Biochemist: The target is a von Hippel-Lindau-like protein from Actiniaria: MENNDQDQEEQGMRSLHHHCVSPVRFQNRTGRNVNLIWIDYEGKQGMLVELQKEQDQNLNTYVTHPWLAEDSETKERLLLNFSEVFFPVEPEIVINDFRPRRAQAKRILVKITTPVHRLEKYCKQVILGLVDKENIKHLPLPPIIIKILLES

The starting minibinder is: GEEERAALKARKKALKRRGYKIMPELQKLWNANEETGKYEKEVKALQAEERKVWDEHDAALEALQ

Computed backbone of the complex, before any changes:
């Protein structure tokens, strides 16, 4: 597991191999029609998968295969699990007790959202890096933001 | 030479086209097999073909570098 995480972080913007299937479910939560874009072995935008508003889509991809998301009409870059690029991970394997025994890969959920959530996440990281937790309540921020920062 | 590079580029392009053709068909088979369990052999065979196509594509790409 740790090796796959390291490989994901070091991977450039192209597919590298097809050794490990990664079953995902893309969940369009943007309020827009979305293009999902697979980045091929040459680093080019390849296969597109179209999702209508609020549509979810099961899809088996591979570890090392980067995915992007964009608004179908405006081409605005959207987020996949709060990042601009989704790198599939090795799935957790589970075993069903009451059926013929079978190892099944747990499906990985990938929520597609707008850039607003990335900005929020970045602001939290900066604030938490600069301000001791006991001083957060004194920041000149709306109360709901203070609550979110303290819950981290 | 030029002729050898042109042939290699044409082969790479053909392999990429083949790979792009296989991918949605494999996805359909995967989904159908997850629902029914009926297509295990077909999934394995098409996935093996996809792997071969992309392995050969990568070899051609590396040779062009």
């Amino acid at each position: 597991m740790e090796n796959n995480d390291q490989d994901q972080e070091e991977q450039g913007m192209r597919s590298l191999h097809h050794h490990c299937v990664s079953p995902v479910r893309f969940q369009n939560r943007t309020g827009r029609n979305v293009n999902l874009i697979w980045i091929d072995y040459e680093g080019k935008q390849g296969m597109l998968v179209e999702l209508q508003k609020e549509q979810d889509q099961n899809l088996n991809t591979y570890v090392t295969h980067p995915w992007l998301a964009e608004d179908s009409e405006t081409k605005e870059r959207l987020l996949l699990n709060f990042s601009e690029v989704f790198f599939p991970v090795e799935p957790e394997i589970v075993i069903n007790d009451f059926r013929p025994r079978r190892a099944q890969a747990k499906r990985i959920l990938v929520k597609i959202t707008t850039p607003v959530h990335r900005l929020e996440k970045y602001c939290k990281q900066v604030i938490l890096g600069l301000v001791d937790k006991e001083n957060i309540k004194h920041l000149p921020l709306p109360p709901i933001i203070i609550k979110i920062l303290l819950e981290s | 030479g030029e002729e050898e590079r042109a042939a290699l580029k044409a082969r790479k392009k053909a392999l990429k086209r083949r790979g792009y053709k296989i991918m949605p068909e494999l996805q359909k088979l995967w989904n159908a097999n997850e629902e029914t369990g009926k297509y295990e052999k077909e999934v394995k065979a098409l996935q093996a073909e996809e792997r071969k196509v992309w392995d050969e594509h990568d070899a051609a790409l590396e040779a062009l570098q």

Structural biologist: Every structure and binding outcome here is a computational prediction, with no assay behind it.

Biochemist: Does G19L/Y20N/E50Q make this a weaker binder?

Structural biologist: No, it is predicted to be stronger, and becomes the baseline. The pose shifts. On helix 1, L19 packs against target Y41, where glycine had no side chain to offer. N20 gives up tyrosine's packing on target W38 and G46, but keeps a hydrogen bond to D40 and adds others to E42 and the Y41 backbone. On helix 2, Q50 still bonds to target Y62 and also engages H18. Any of the three could contribute.

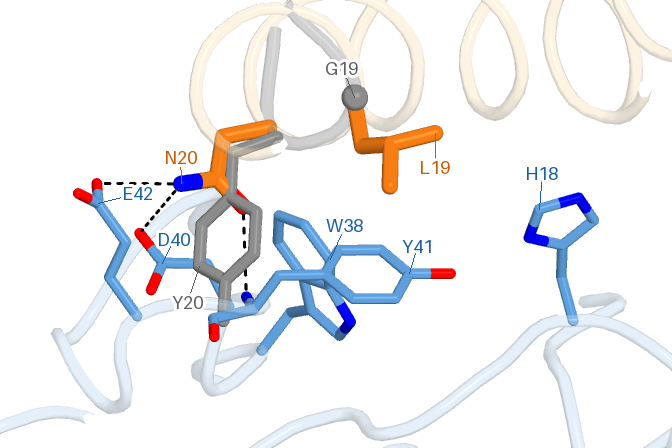
Y20N and G19L near target D40, Y41 and E42, with the old binder overlaid on the new pose, old side chains gray, new ones orange and target residues blue. In every panel, a dashed line is a polar contact in that particular model; the description keeps to bonds found in a majority of the models.

Biochemist: Describe the predicted consequence of K16E/Q50T.

Structural biologist: A steep decline. No reliable pose emerges, so explanations are tentative. K16 lay against target Y41, and glutamate there may be repelled by the neighboring D40 and E42. Threonine may be too short to span target H18 and Y62 as Q50 did.

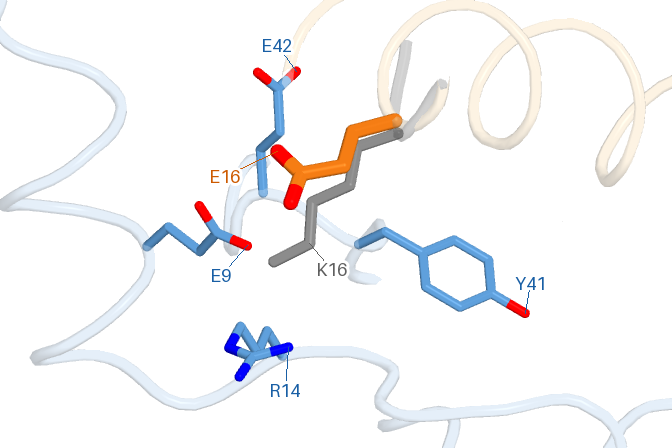
K16E overlaid on the earlier pose, near target R14, Y41 and E42.

Biochemist: Is it true that E3A/L8K would leave binding unaffected?

Structural biologist: Yes, essentially unaffected in the prediction. Neither helix 1 position holds a lasting contact with the target before or after, which probably explains the tolerance. The baseline stays.

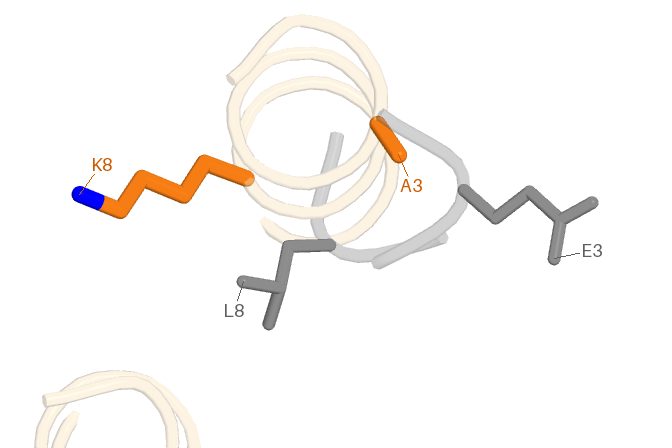
E3A and L8K, with no target residue close enough to draw.

Biochemist: Is W54Y/L61Y expected to enhance or reduce affinity?

Structural biologist: It is expected to do neither, so it isn't kept. On helix 2, W54 lay against the target's L16, H17 and H18 loop; tyrosine covers H17, H18 and H19 instead, apparently an even exchange of aromatic packing. Binder position 61 finds no stable partner with either side chain.

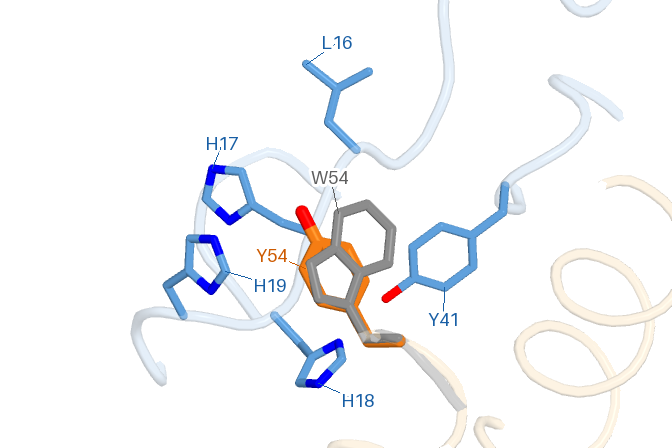
W54Y beside target L16, H17, H18 and H19.

Biochemist: Is P24V/W54Y predicted to strengthen or weaken binding?

Structural biologist: It is predicted to strengthen it, and becomes the baseline. V24 packs on target M47 as proline did, but restores a backbone NH, which may steady helix 1. This time Y54 hydrogen-bonds to the target's L16 backbone and packs on L16, H18 and Y41. Binder K12 and K16 also regain salt bridges to target E42 and D40. Since W54Y brought no gain alongside L61Y, valine or the pairing may be what matters.

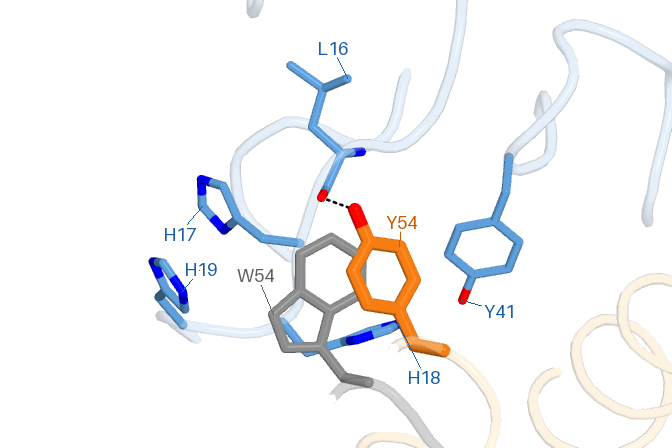
W54Y among target L16, H18 and Y41.

Biochemist: Say what Q27E/E34L/Q50F does to the interaction.

Structural biologist: It greatly loosens the modelled interaction, and the binder docks differently. Q27 had packed on target M47 and bonded to the N60 backbone; E27 rests on N58. L34 trades a salt bridge with target R107 for packing around W38, M47 and Y62. F50 cannot hydrogen-bond to target Y62 and ends up by Q52 and Q55. The new hydrophobic contacts apparently don't replace the polar anchors.

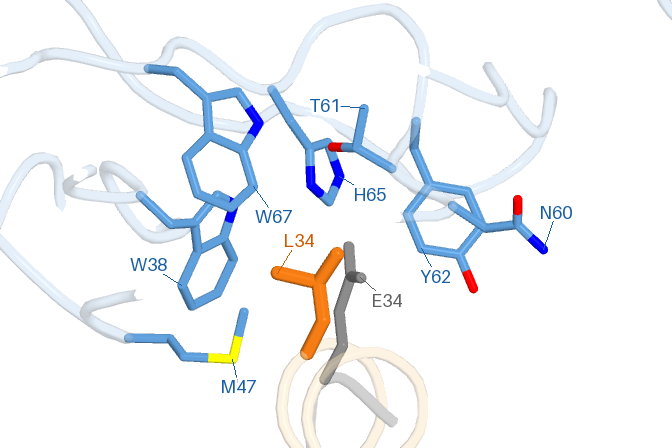
E34L near target W38, M47 and Y62, with the old binder overlaid on the new pose.

Biochemist: Would Q27E/Q47I make it a weaker binder?

Structural biologist: Yes, much weaker by prediction, again in a different pose. E27 only grazes target N58, and on helix 2, I47 loses glutamine's hydrogen bond to target Y62. Neither replacement has a side-chain hydrogen-bond donor, which may cost the binder its alignment.

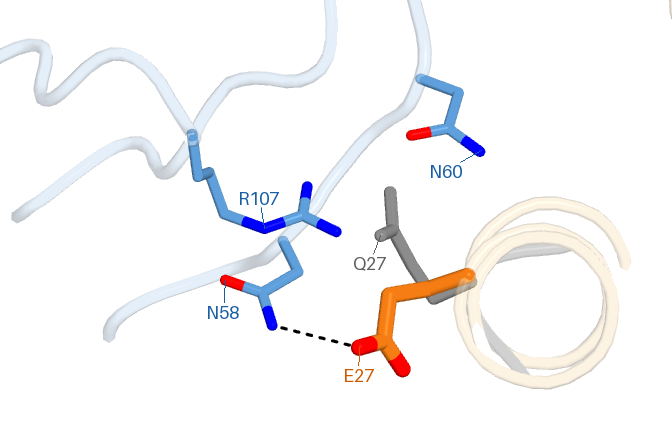
Q27E near target N58 and N60, with the old binder overlaid on the new pose.

Biochemist: Briefly, what is the predicted consequence of M23F/L26A/Q50E?

Structural biologist: A large decline, with a shifted pose. F23 keeps methionine's packing on target W38 and Y62 and adds H65 and W67, while A26 loses leucine's contact with Y62. E50 retains glutamine's partners. The rigid ring may displace helix 1, since binder K12 and K16 lose their salt bridges, but the changes can't be separated.

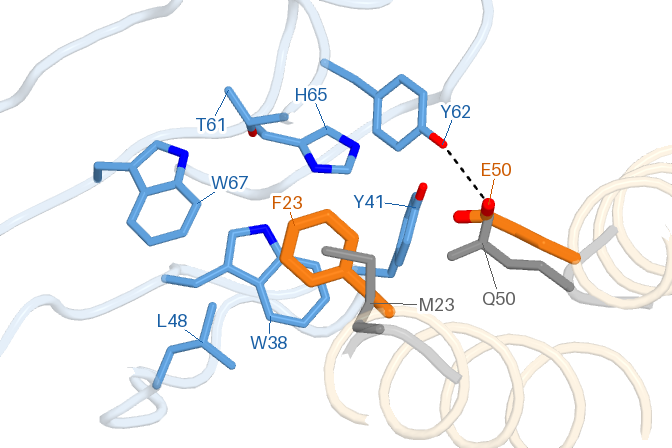
M23F and Q50E near target W38, Y62, H65 and W67.

Biochemist: Would K44E/L61Y/E62K leave binding unaffected?

Structural biologist: No, predicted binding rises, and this becomes the baseline. Near the end of helix 2, where leucine had no steady partner, Y61 hydrogen-bonds to target R14 and packs on R14 and E42. Binder positions 44 and 62 stay out of contact. Tyrosine is a plausible contributor, but it made no such contacts in the earlier candidate, so it may depend on the other changes.

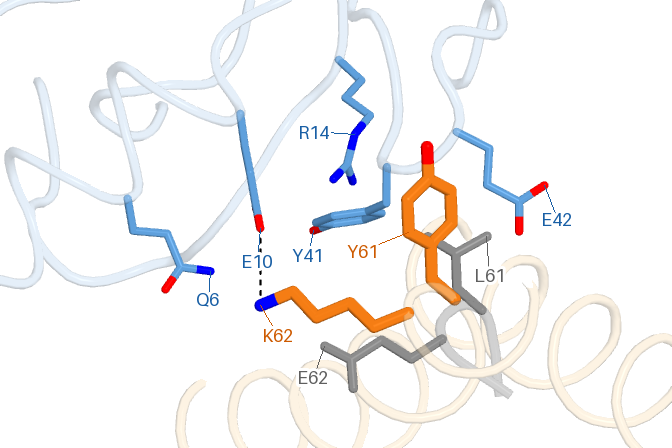
L61Y and E62K, with target R14, Y41 and E42.

Biochemist: Should we expect E34D/R51V/Y54W to enhance or reduce affinity?

Structural biologist: It is expected to reduce it. The shorter D34 loses the salt bridge to target R107 and only brushes N60. W54 keeps target H17 and H18 but loses Y41 and the L16 backbone bond. V51 gains just a faint touch on target H18, and binder Y61 no longer bonds to R14. Lost polar contacts are a likely cost.

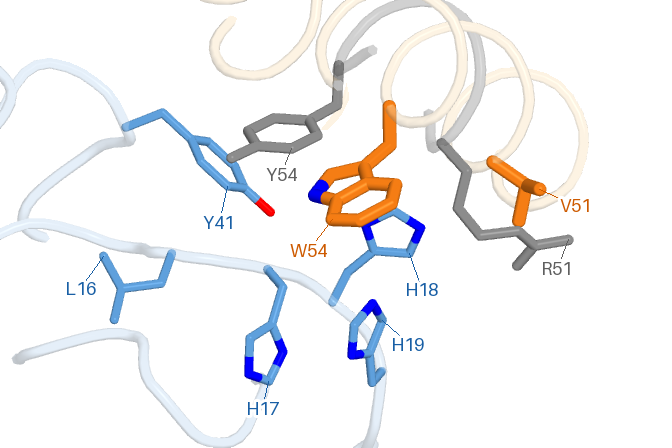
Y54W and R51V beside target L16, H17 and H18.

Biochemist: Is W30S/Q47L/Y54T predicted to strengthen or weaken binding?

Structural biologist: It is predicted to weaken it sharply, and the pose moves. S30 loses tryptophan's packing on target N60 and Y62, and L47 cannot hydrogen-bond to Y62. T54 bonds to target H18 but leaves the rest of tyrosine's site uncovered. Removing two broad rings probably sacrifices much buried surface.

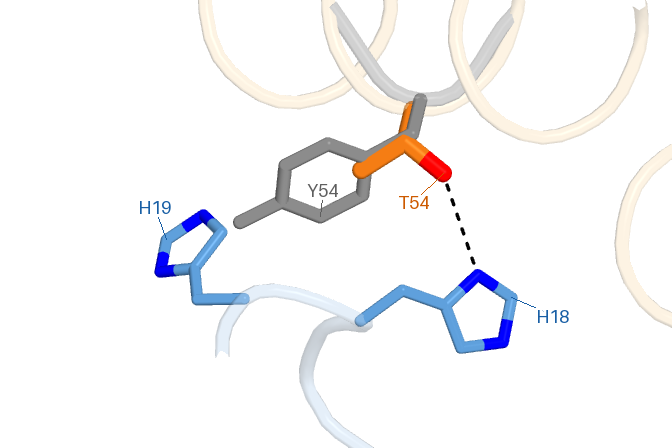
Y54T near target H18 and H19, with the old binder overlaid on the new pose.

Biochemist: What does L26H/E40V/Q47F do to the interaction?

Structural biologist: It loosens it severely in the prediction, leaving no trustworthy pose. L26 and E40 had only skimmed target Y62 and R102, respectively. Phenylalanine cannot reproduce Q47's hydrogen bond to target Y62, a possible cause, though there are no new contacts to judge by.

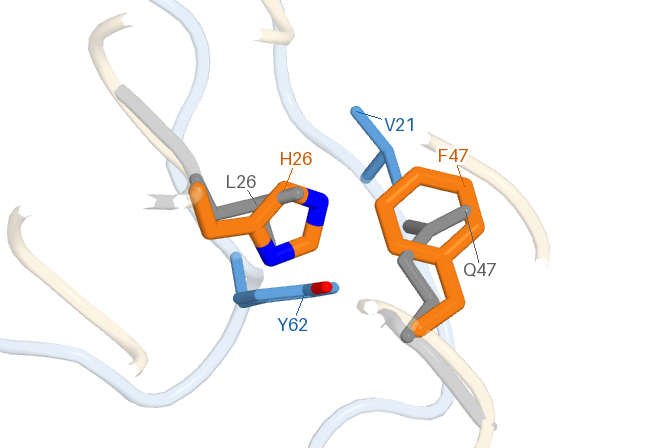
Q47F and L26H overlaid on the earlier pose, near target V21 and Y62.

Biochemist: Can you tell me whether N20M/A48K/A63E gives a weaker binder?

Structural biologist: Yes, it is predicted to be weaker. M20 still packs on target W38 and D40 and adds G46, but loses asparagine's hydrogen bond to D40. Binder M23 also comes off target W38, and V24 and Q27 off M47. Binder positions 48 and 63 remain out of contact, so suspicion falls on methionine, without proof.

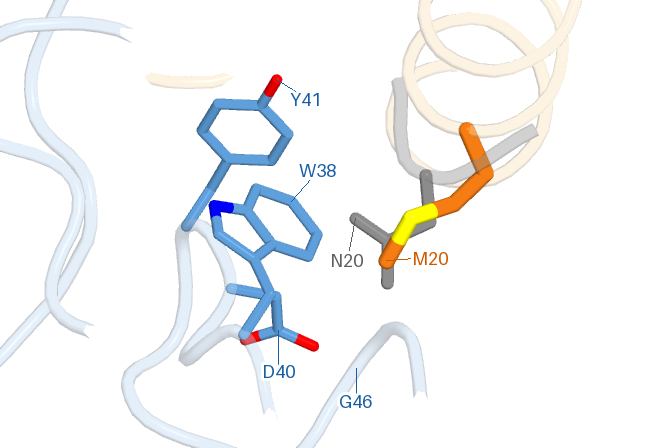
N20M among target W38, D40 and G46.

Biochemist: Sum up the predicted consequence of L26Y/Y54N.

Structural biologist: A major decline. Y26 swaps leucine's marginal contact with target Y62 for a hydrogen bond to N60, but N54 retains only H18 from tyrosine's site. The pose shifts, and binder W30 leaves target Y62. As with threonine, a small residue at 54 seems unable to cover the loop.

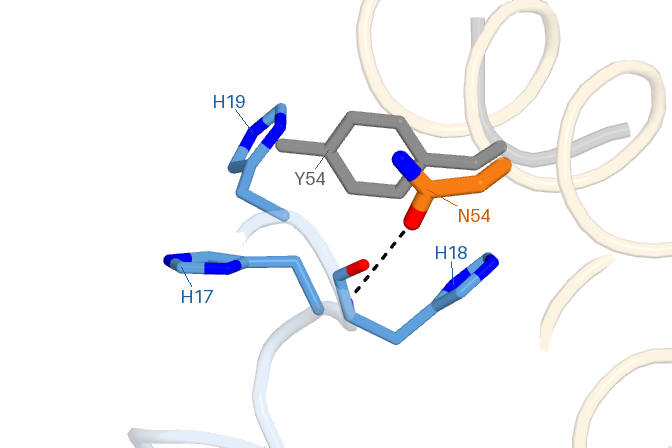
Y54N near target H17, H18 and H19, with the old binder overlaid on the new pose.

Biochemist: Is it true that Q27D/Y61W would leave binding unaffected?

Structural biologist: No, predicted binding drops a long way. D27 still hydrogen-bonds to target N60 but loses the packing on M47. W61 keeps target E42 but, lacking the hydroxyl, no longer bonds to R14. The pose shifts, pulling binder N20 off target W38 and D40, so the damage seems to spread beyond the changed positions.

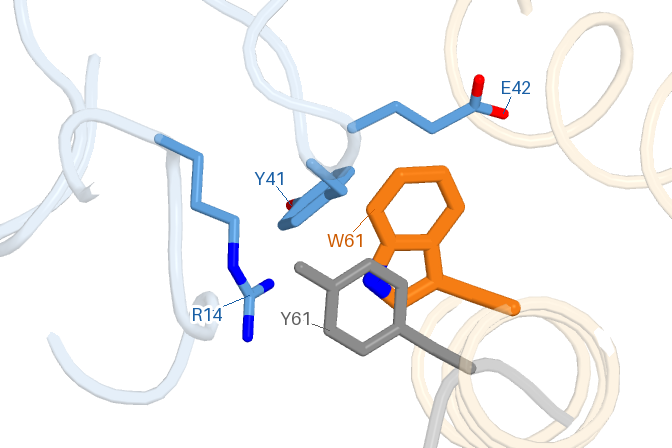
Y61W beside target R14, Y41 and E42.

Biochemist: Is K12R/Q27N/K62A expected to enhance or reduce affinity?

Structural biologist: It is expected to reduce it. R12 pairs with target E10 instead of E42. N27 keeps target M47 but misses the N60 backbone, perhaps for lack of reach. Binder position 62 has no partner either way. As the pose moves, binder Q47 and Y54 also lose their hydrogen bonds.

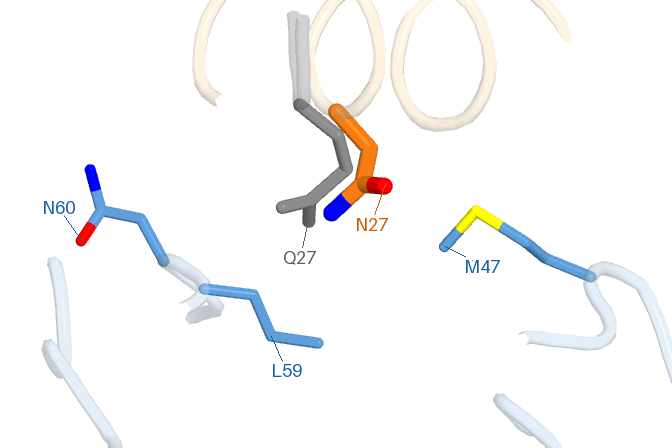
Q27N near target M47, L59 and N60.

Biochemist: Which design comes out best overall?

Structural biologist: The baseline carrying G19L/Y20N/P24V/K44E/E50Q/W54Y/L61Y/E62K. It is predicted to bind far better than the start, with a confidently modelled interface. Its sequence is: GEEERAALKARKKALKRRLNKIMVELQKLWNANEETGKYEKEVEALQAEQRKVYDEHDAAYKALQ

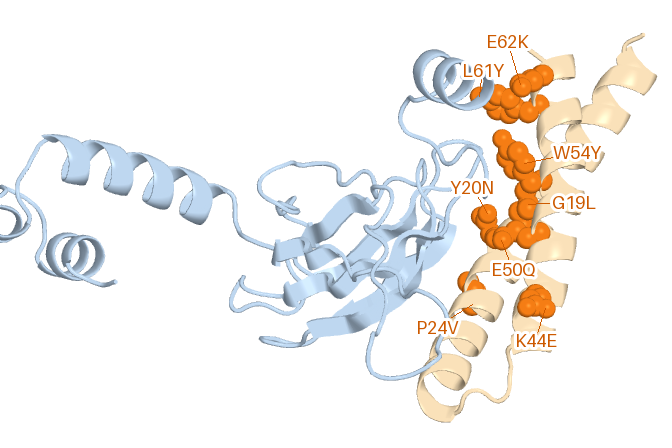
The final complex, with the target pale blue, the binder pale orange and side chains that differ from the start as orange spheres.

Biochemist: What does this target want from a binder?

Structural biologist: Because the changes came in groups, preferences at single positions are inferences. On helix 1, the predictions favor lysines at 12 and 16 and a hydrogen-bonding asparagine at 20, facing the target's acidic D40 and E42. Hydrophobic L19, M23, V24 and W30 cover target Y41, W38, M47 and Y62. Q27 has the length and amide to engage both target M47 and the N60 backbone, while E34 reaches R107.

On helix 2, they favor glutamines at 47 and 50 bonding to target Y62, and H57 against E42. Tyrosines at 54 and 61 each combine ring packing with a hydrogen bond, to the target's L16 backbone and R14 respectively.

The predictions argue against acidic residues at binder positions 16 and 27, nonpolar ones at 47, small ones at 30 and 54, and shortening 27 or 34. They also caution against added bulk that gains local contacts while the binder slips off its existing polar anchors.